A binder for this site on a histidine phosphatase family protein from a Rhodobiaceae bacterium has to reconcile several kinds of chemistry. A helix presents nonpolar side chains flanked by charged ones, and beside it a loop and strand expose backbone groups that need hydrogen-bond partners once water is displaced. All structures and effects described here are predictions from a model, and none has been checked by experiment.

The target sequence is: MPKLLLMRHAKSSWDTPGLTDFDRTLNARGRSSMPRVMKALADAGLVPDHIICSTAQRARETLALALERWNADMRIDMTRAVYEADAAALLDLARDCALNDAPQVLAIIGHRPAMEDLAGMLAGPQSDQSALKRLAAKYPTAAVAVFDGSWSDLKTGGMRLERFIVPRDLPEA

The starting minibinder, of 76 residues, is: RILRSKDIIEIYRKLRAKGYPPETARAYIIIVLSLYDLLQKKDKKKYLEEAKKIAKKYGVKIKDLDKVIKKLPKLK

Computed backbone of the complex, before any changes:
Amino acid sequence: MPKLLLMRHAKSSWDTPGLTDFDRTLNARGRSSMPRVMKALADAGLVPDHIICSTAQRARETLALALERWNADMRIDMTRAVYEADAAALLDLARDCALNDAPQVLAIIGHRPAMEDLAGMLAGPQSDQSALKRLAAKYPTAAVAVFDGSWSDLKTGGMRLERFIVPRDLPEA
Amino acid sequence: RILRSKDIIEIYRKLRAKGYPPETARAYIIIVLSLYDLLQKKDKKKYLEEAKKIAKKYGVKIKDLDKVIKKLPKLK
Repeated sequence: MPKLLLMRHAKSSWDTPGLTDFDRTLNARGRSSMPRVMKALADAGLVPDHIICSTAQRARETLALALERWNADMRIDMTRAVYEADAAALLDLARDCALNDAPQVLAIIGHRPAMEDLAGMLAGPQSDQSALKRLAAKYPTAAVAVFDGSWSDLKTGGMRLERFIVPRDLPEA
Repeated sequence: RILRSKDIIEIYRKLRAKGYPPETARAYIIIVLSLYDLLQKKDKKKYLEEAKKIAKKYGVKIKDLDKVIKKLPKLK
């Protein structure tokens, strides 16, 4: 069954003077959280075969940390469309990938609020209740919403939110 | 245009084998991800300035970066 991962970039900083929002970088806490998230995804068989990633610096840095740990061959699409997207635009990107490439595990690495809005829109009645509660509470940096369902079900209420992974809930890698 | 993770990871591994620290090898990955659009996007100046910022941050020379980019088997 196909999987859709909606990953928010790791924690970033405003500490560097003169940077625009697009150019903001990860902070040390953001970088340190990634190994346990990447390990948790690998242990669950959720390493993507296709990634659509925002071109924002913090998303590029998040992806680089994942690539350092995930020793797998993946297709990567870097696009500013994710940086600029609302939930509907993210949904369109996922649908285009599903139509053209039929991935087993598709990940989008992007930003709040669009990621949170899309996750809330997709979650259907078969979703895990603990995952729904976590999604409703907060979408932290480096968190991953994991959906399953056929790609034809990639629509409002059509996907099953299987789990919601947050770094603070994970054991040290 | 398709970018394959294994081509990027190979760059990381080769740099690590030469004794570069992880932060430096990772900077090359970040710069490759940034320059993926260089051949495909209209904002070439912005991406080159970004590559210079990242290269400066990690102590990477632009000439060495050019060599790495040329080794990618064509950013398909």

The binder's N-terminal loop lies along the target strand, helices 1 and 2 cover the adjoining loop and helix, and helix 3 reaches toward target D23. Residues belong to the binder unless marked as the target's. Each design is made from, and compared with, the best one so far, called the template.

S34A, in helix 2, ranks higher than the starting design and becomes the template. Serine hydrogen-bonds to target R60 and rests against it, whereas alanine keeps only the packing, so the hydrogen bond appears dispensable. In helix 3, K57 takes over the salt bridge to target D23 from K53, and Y58 settles against target Q57, which may also contribute.

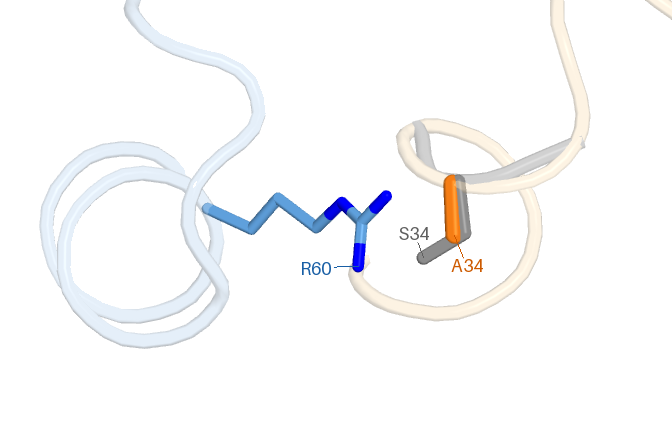
S34A beside target R60, with the old side chain in gray, the new one in orange and target residues in blue. Dashes in these pictures mark polar contacts in a single prediction; the discussion ignores those that don't recur across predictions.

With S5E, at the start of helix 1, predicted binding is far weaker. Serine hydrogen-bonds to the backbone of target A72 and M74, while the mutant cannot be placed reliably. A glutamate side chain cannot donate such bonds, and its charge is probably repelled by target D73.

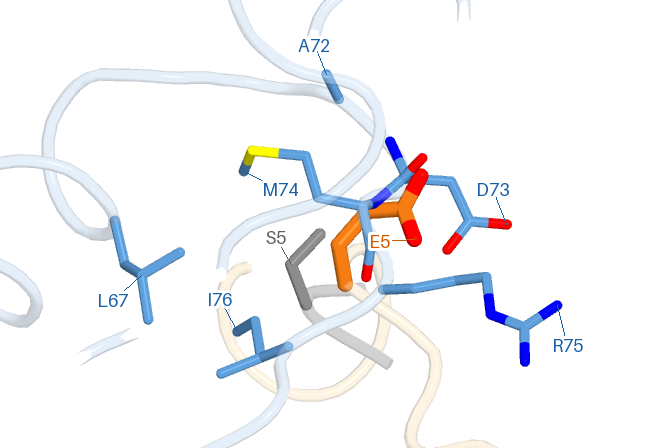
S5E laid onto the template's pose, near target A72, D73 and M74.

K6G/P22N/L33Q/Y36Q is much less likely to bind, by the model, and has no dependable pose. In the template, K6 pairs with target D73 and P22 grazes target E68, while L33 lies against target R60, L63 and M78, the last also touched by Y36. Putting polar glutamines on this largely nonpolar patch is a plausible cause, but the mutations cannot be judged separately.

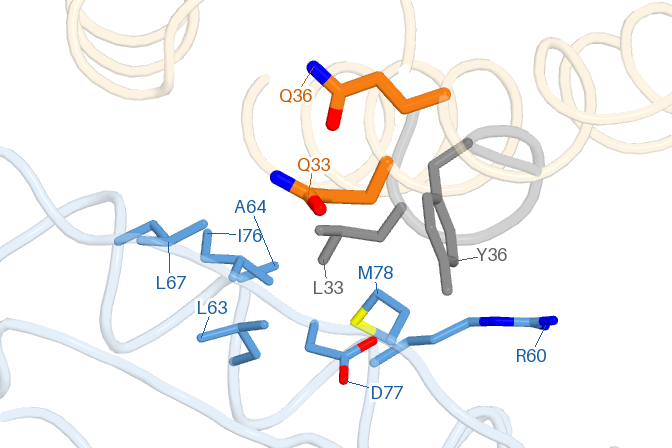
L33Q/Y36Q superimposed on the template's pose, with target R60, L63 and M78.

K57M, in helix 3, is predicted to be advantageous and is carried forward. Methionine gives up the salt bridge to target D23 and leans on target Q57. Meanwhile K53 recovers that bridge and E50 pairs with target R60, although Y36 and Y58 lose their packing against target M78 and Q57, respectively. The charge at 57 seems expendable when another lysine can stand in.

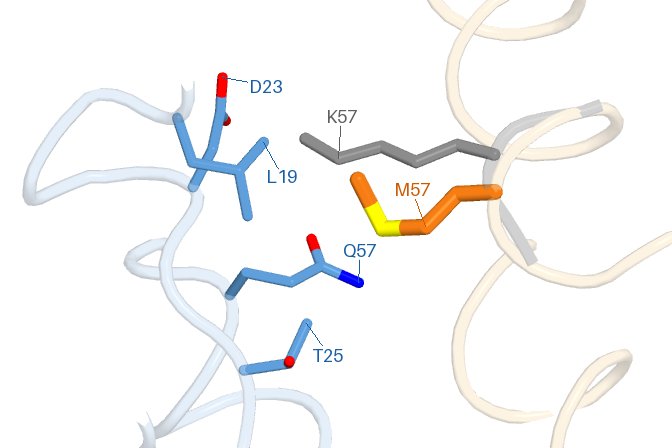
K57M among target L19, D23, T25 and Q57.

R4K, in the N-terminal loop, ranks about level with the template and is not adopted. Lysine, like arginine, pairs with target D73 and lies against target R75, suggesting that either cation serves. L3's packing against target I76 and K6's salt bridge to target D73 disappear without evident cost.

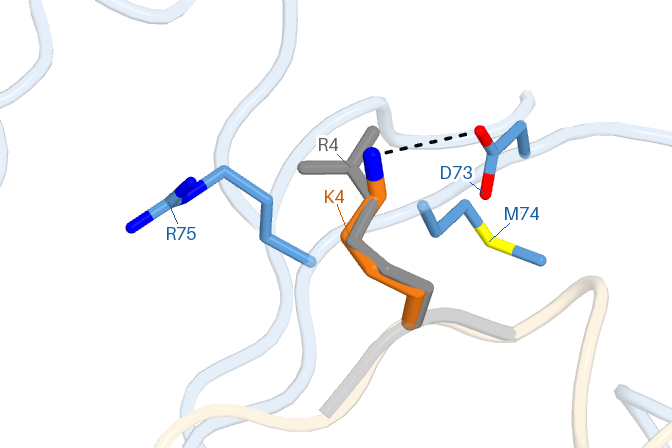
R4K with target D73, M74 and R75.

Predicted binding is weaker with Y58R, in helix 3. Tyrosine hydrogen-bonds to target Q57 and E61. Arginine instead forms a salt bridge with target E61, but it also approaches the positive target R31, and E50 loses its bridge to target R60. These electrostatic costs may outweigh the new pairing.

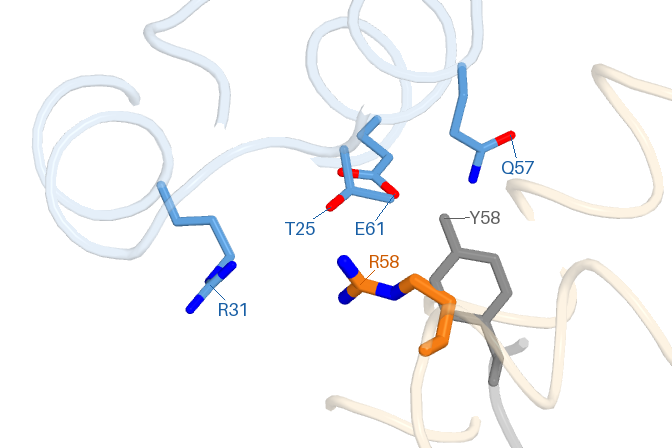
Y58R among target T25, R31, Q57 and E61.

S5K is predicted to be tolerated, without displacing the template. Lysine preserves the main-chain bond to target M74, touches target L67, and donates hydrogen bonds to the backbone of target L67, W70 and A72. Since a long side chain fits here, glutamate's difficulty more probably lies in its charge than its size.

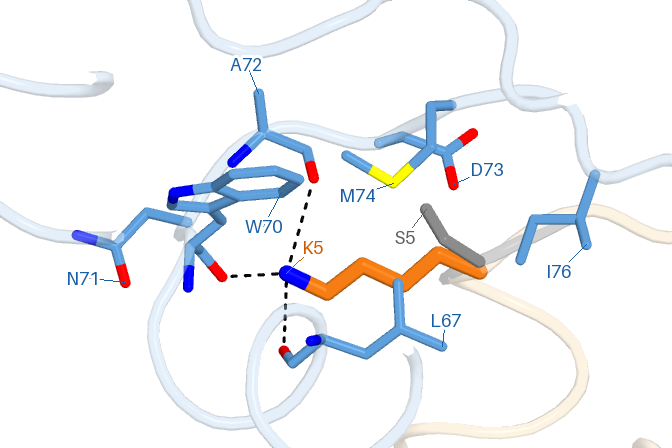
S5K with target L67, W70, A72, D73 and M74.

L33Y, in helix 2, ranks far lower. Leucine nestles among target R60, L63 and M78, whereas tyrosine leaves the model without a convincing complex. The larger, rigid ring and its hydroxyl probably do not fit a recess suited to an aliphatic side chain.

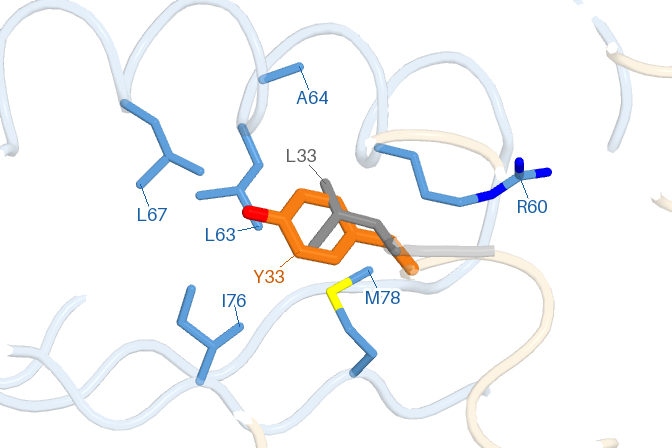
L33Y laid onto the template's pose, among target R60, L63, A64 and M78.

I2D, in the N-terminal loop, leaves predicted binding essentially unchanged and is not kept. Aspartate retains isoleucine's contact with target R75 and adds a salt bridge to it. Near a chain end, such an ion pair may do little more than replace interactions with water.

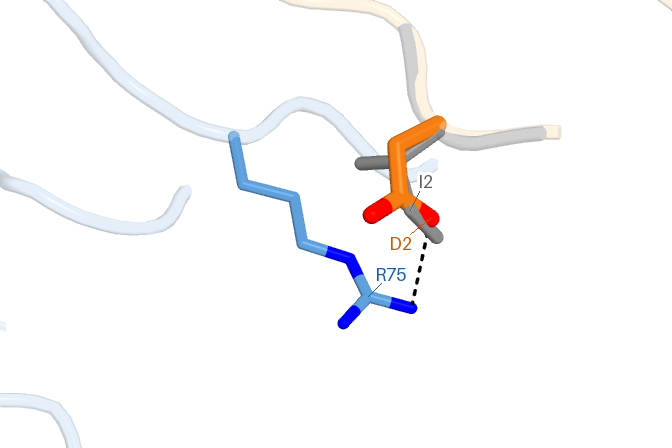
I2D beside target R75.

A34E is predicted to be severely damaging. Where alanine simply touches target R60, glutamate also forms a salt bridge with it, but E50 loses its own bridge to that arginine and L3 no longer packs against target I76. The mutation seems merely to exchange one ion pair for another while crowding a position better suited to a small residue.

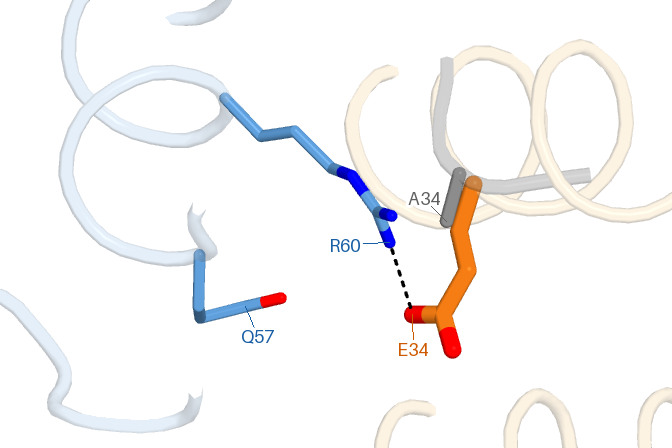
A34E with target Q57 and R60.

By the model, I30R in helix 2 is much less likely to bind. Isoleucine covers target E61 and A64, and no trustworthy arrangement emerges with arginine. Although target E61 offers an opposite charge, nonpolar packing against the helix probably matters more here.

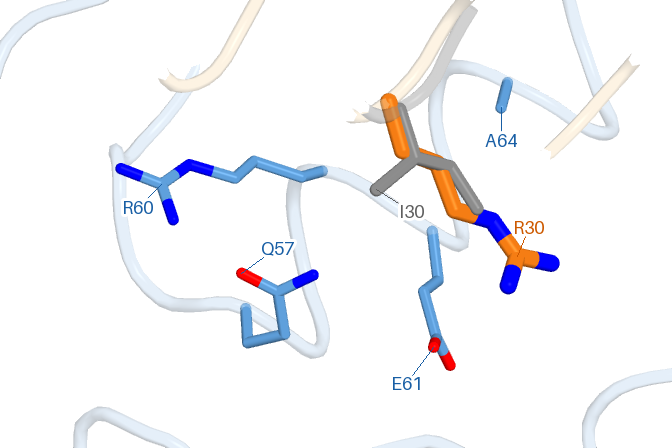
I30R superimposed on the template's pose, near target Q57, R60, E61 and A64.

Predicted binding is stronger with I2P, which joins the template. Proline rests against target R75 just as isoleucine does, so the contacts do not explain the gain. Its ring may stiffen the loop next to the backbone bond between L3 and target I76.

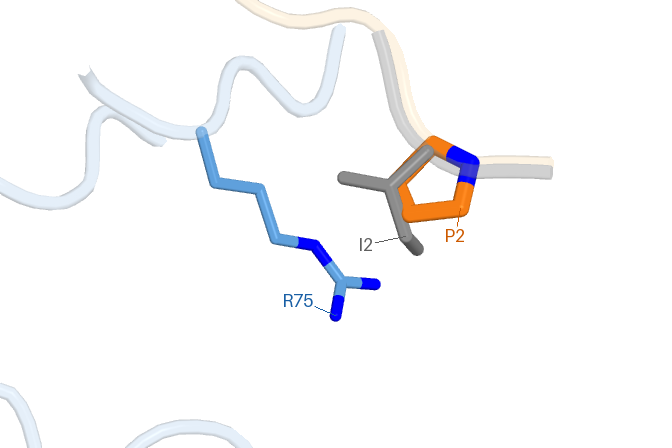
I2P beside target R75.

I31V, in helix 2, ranks about the same, and the template stands. Neither side chain makes lasting contact with the target, which is consistent with a methyl group being lost to little effect.

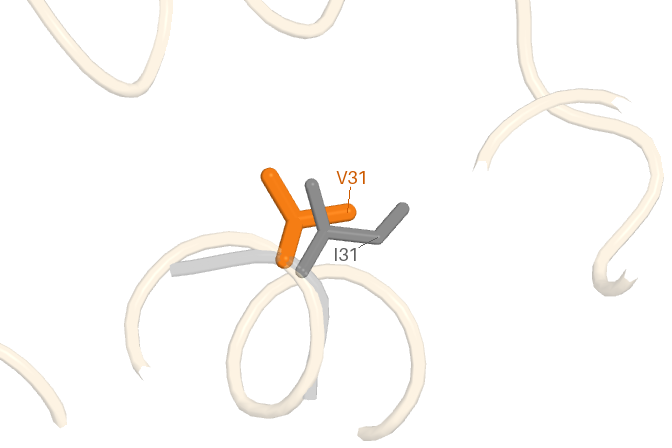
I31V, with no target residue near enough to be drawn.

K6L/I8T/A34I/K53F ranks far lower and yields no reliable binding mode. In the template these positions touch target D73, L67, R60 and D23, respectively. The mutations remove positive charge beside acidic residues, make a nonpolar contact more polar and enlarge position 34. Any of these could be harmful, and none is isolated.

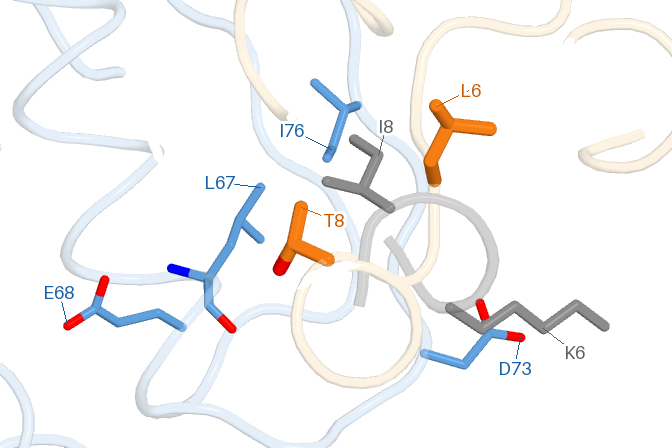
K6L/I8T laid onto the template's pose, with target L67, E68, D73 and I76.

S5A/P21S/D37P/I54L is more likely to bind, by the model, and becomes the template. A5 gives up serine's side-chain hydrogen bonds but keeps the main-chain bond to target M74, and now both touches target D73 and bonds to it through its backbone. P37 in helix 2 reaches target M78, whereas aspartate has no steady partner. Loop position 21 stays clear of the target, and position 54 still only brushes target Q57 and R60. Elsewhere, Y12 gains a hydrogen bond to target E68 and Y58 releases target E61. Closer packing at 5 and 37 may help, but the credit belongs to the set.

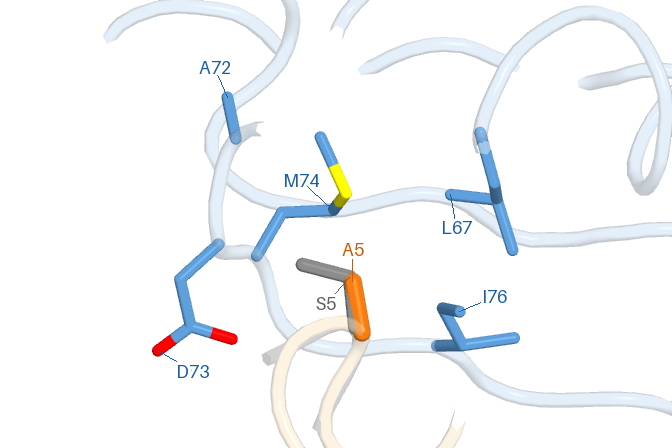
S5A with target L67, A72, D73, M74 and I76.

I9L, in helix 1, is predicted to be tolerated but is not retained. Leucine keeps isoleucine's contact with target N71 and extends to target L67. I8 already covers that residue, which may be why the addition makes little difference.

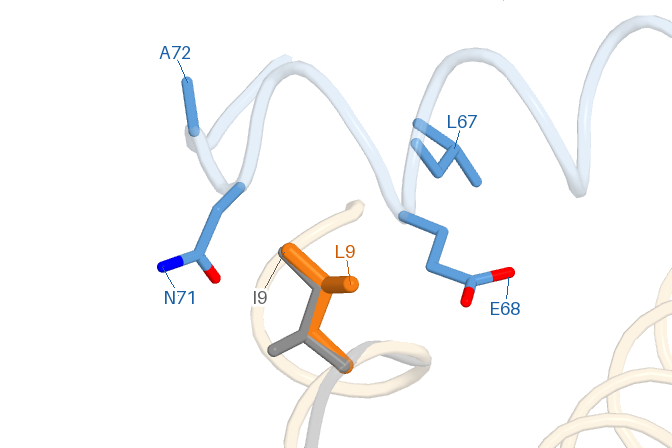
I9L among target L67, E68, N71 and A72.

With L54F, in helix 3, predicted binding stays much the same, and the template keeps leucine. The ring turns a glancing contact with target R60 into firmer packing, apparently too peripheral to matter.

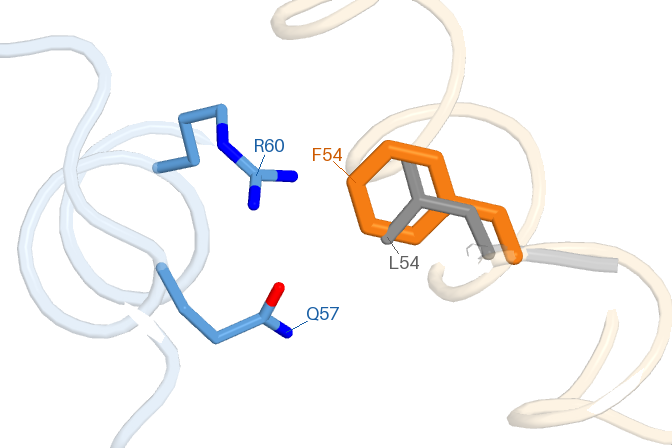
L54F with target Q57 and R60.

The best design overall carries I2P/S5A/P21S/S34A/D37P/I54L/K57M. It ranks far higher than the starting design, and its interface is modelled with confidence.

Its sequence is: RPLRAKDIIEIYRKLRAKGYSPETARAYIIIVLALYPLLQKKDKKKYLEEAKKLAKMYGVKIKDLDKVIKKLPKLK

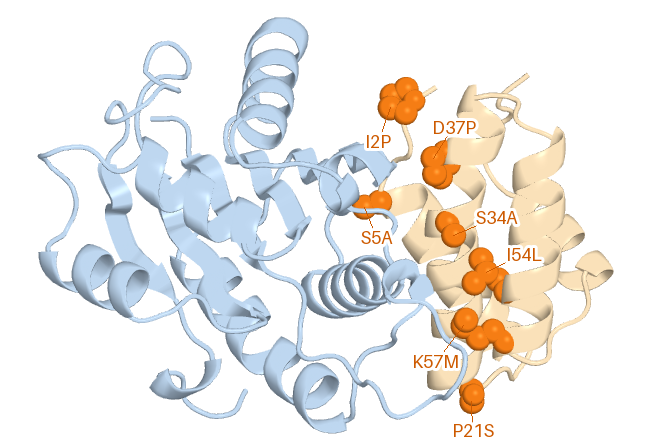
The whole final complex, with the target in pale blue, the binder in pale orange and side chains that differ from the start as orange spheres.

For this target, the predictions favor backbone pairing beside a closely fitted nonpolar face. L3 and A5 bond to the main chain of target I76 and M74, supported by proline at 2 and by arginine or lysine at 4, opposite target D73. Position 5 accepts serine, lysine or, within a combined change, alanine. I8, I29, I30 and L33 cover the target helix with aliphatic side chains, alanine is preferred at 34 against target R60, and P37 joins L33 on target M78. Polar partners line the rim: Y12 and R26 for target E68, K53 for target D23 and Y58 for target Q57. Methionine is favored over lysine at 57, although it is not among the final design's steady contacts.

The predictions disfavor glutamate at 5 or 34, arginine at 30 or 58, and tyrosine at 33. New salt bridges from positions 2, 34 and 58 bring no predicted gain, so a nearby opposite charge is a poor reason to disturb a side chain that already fits.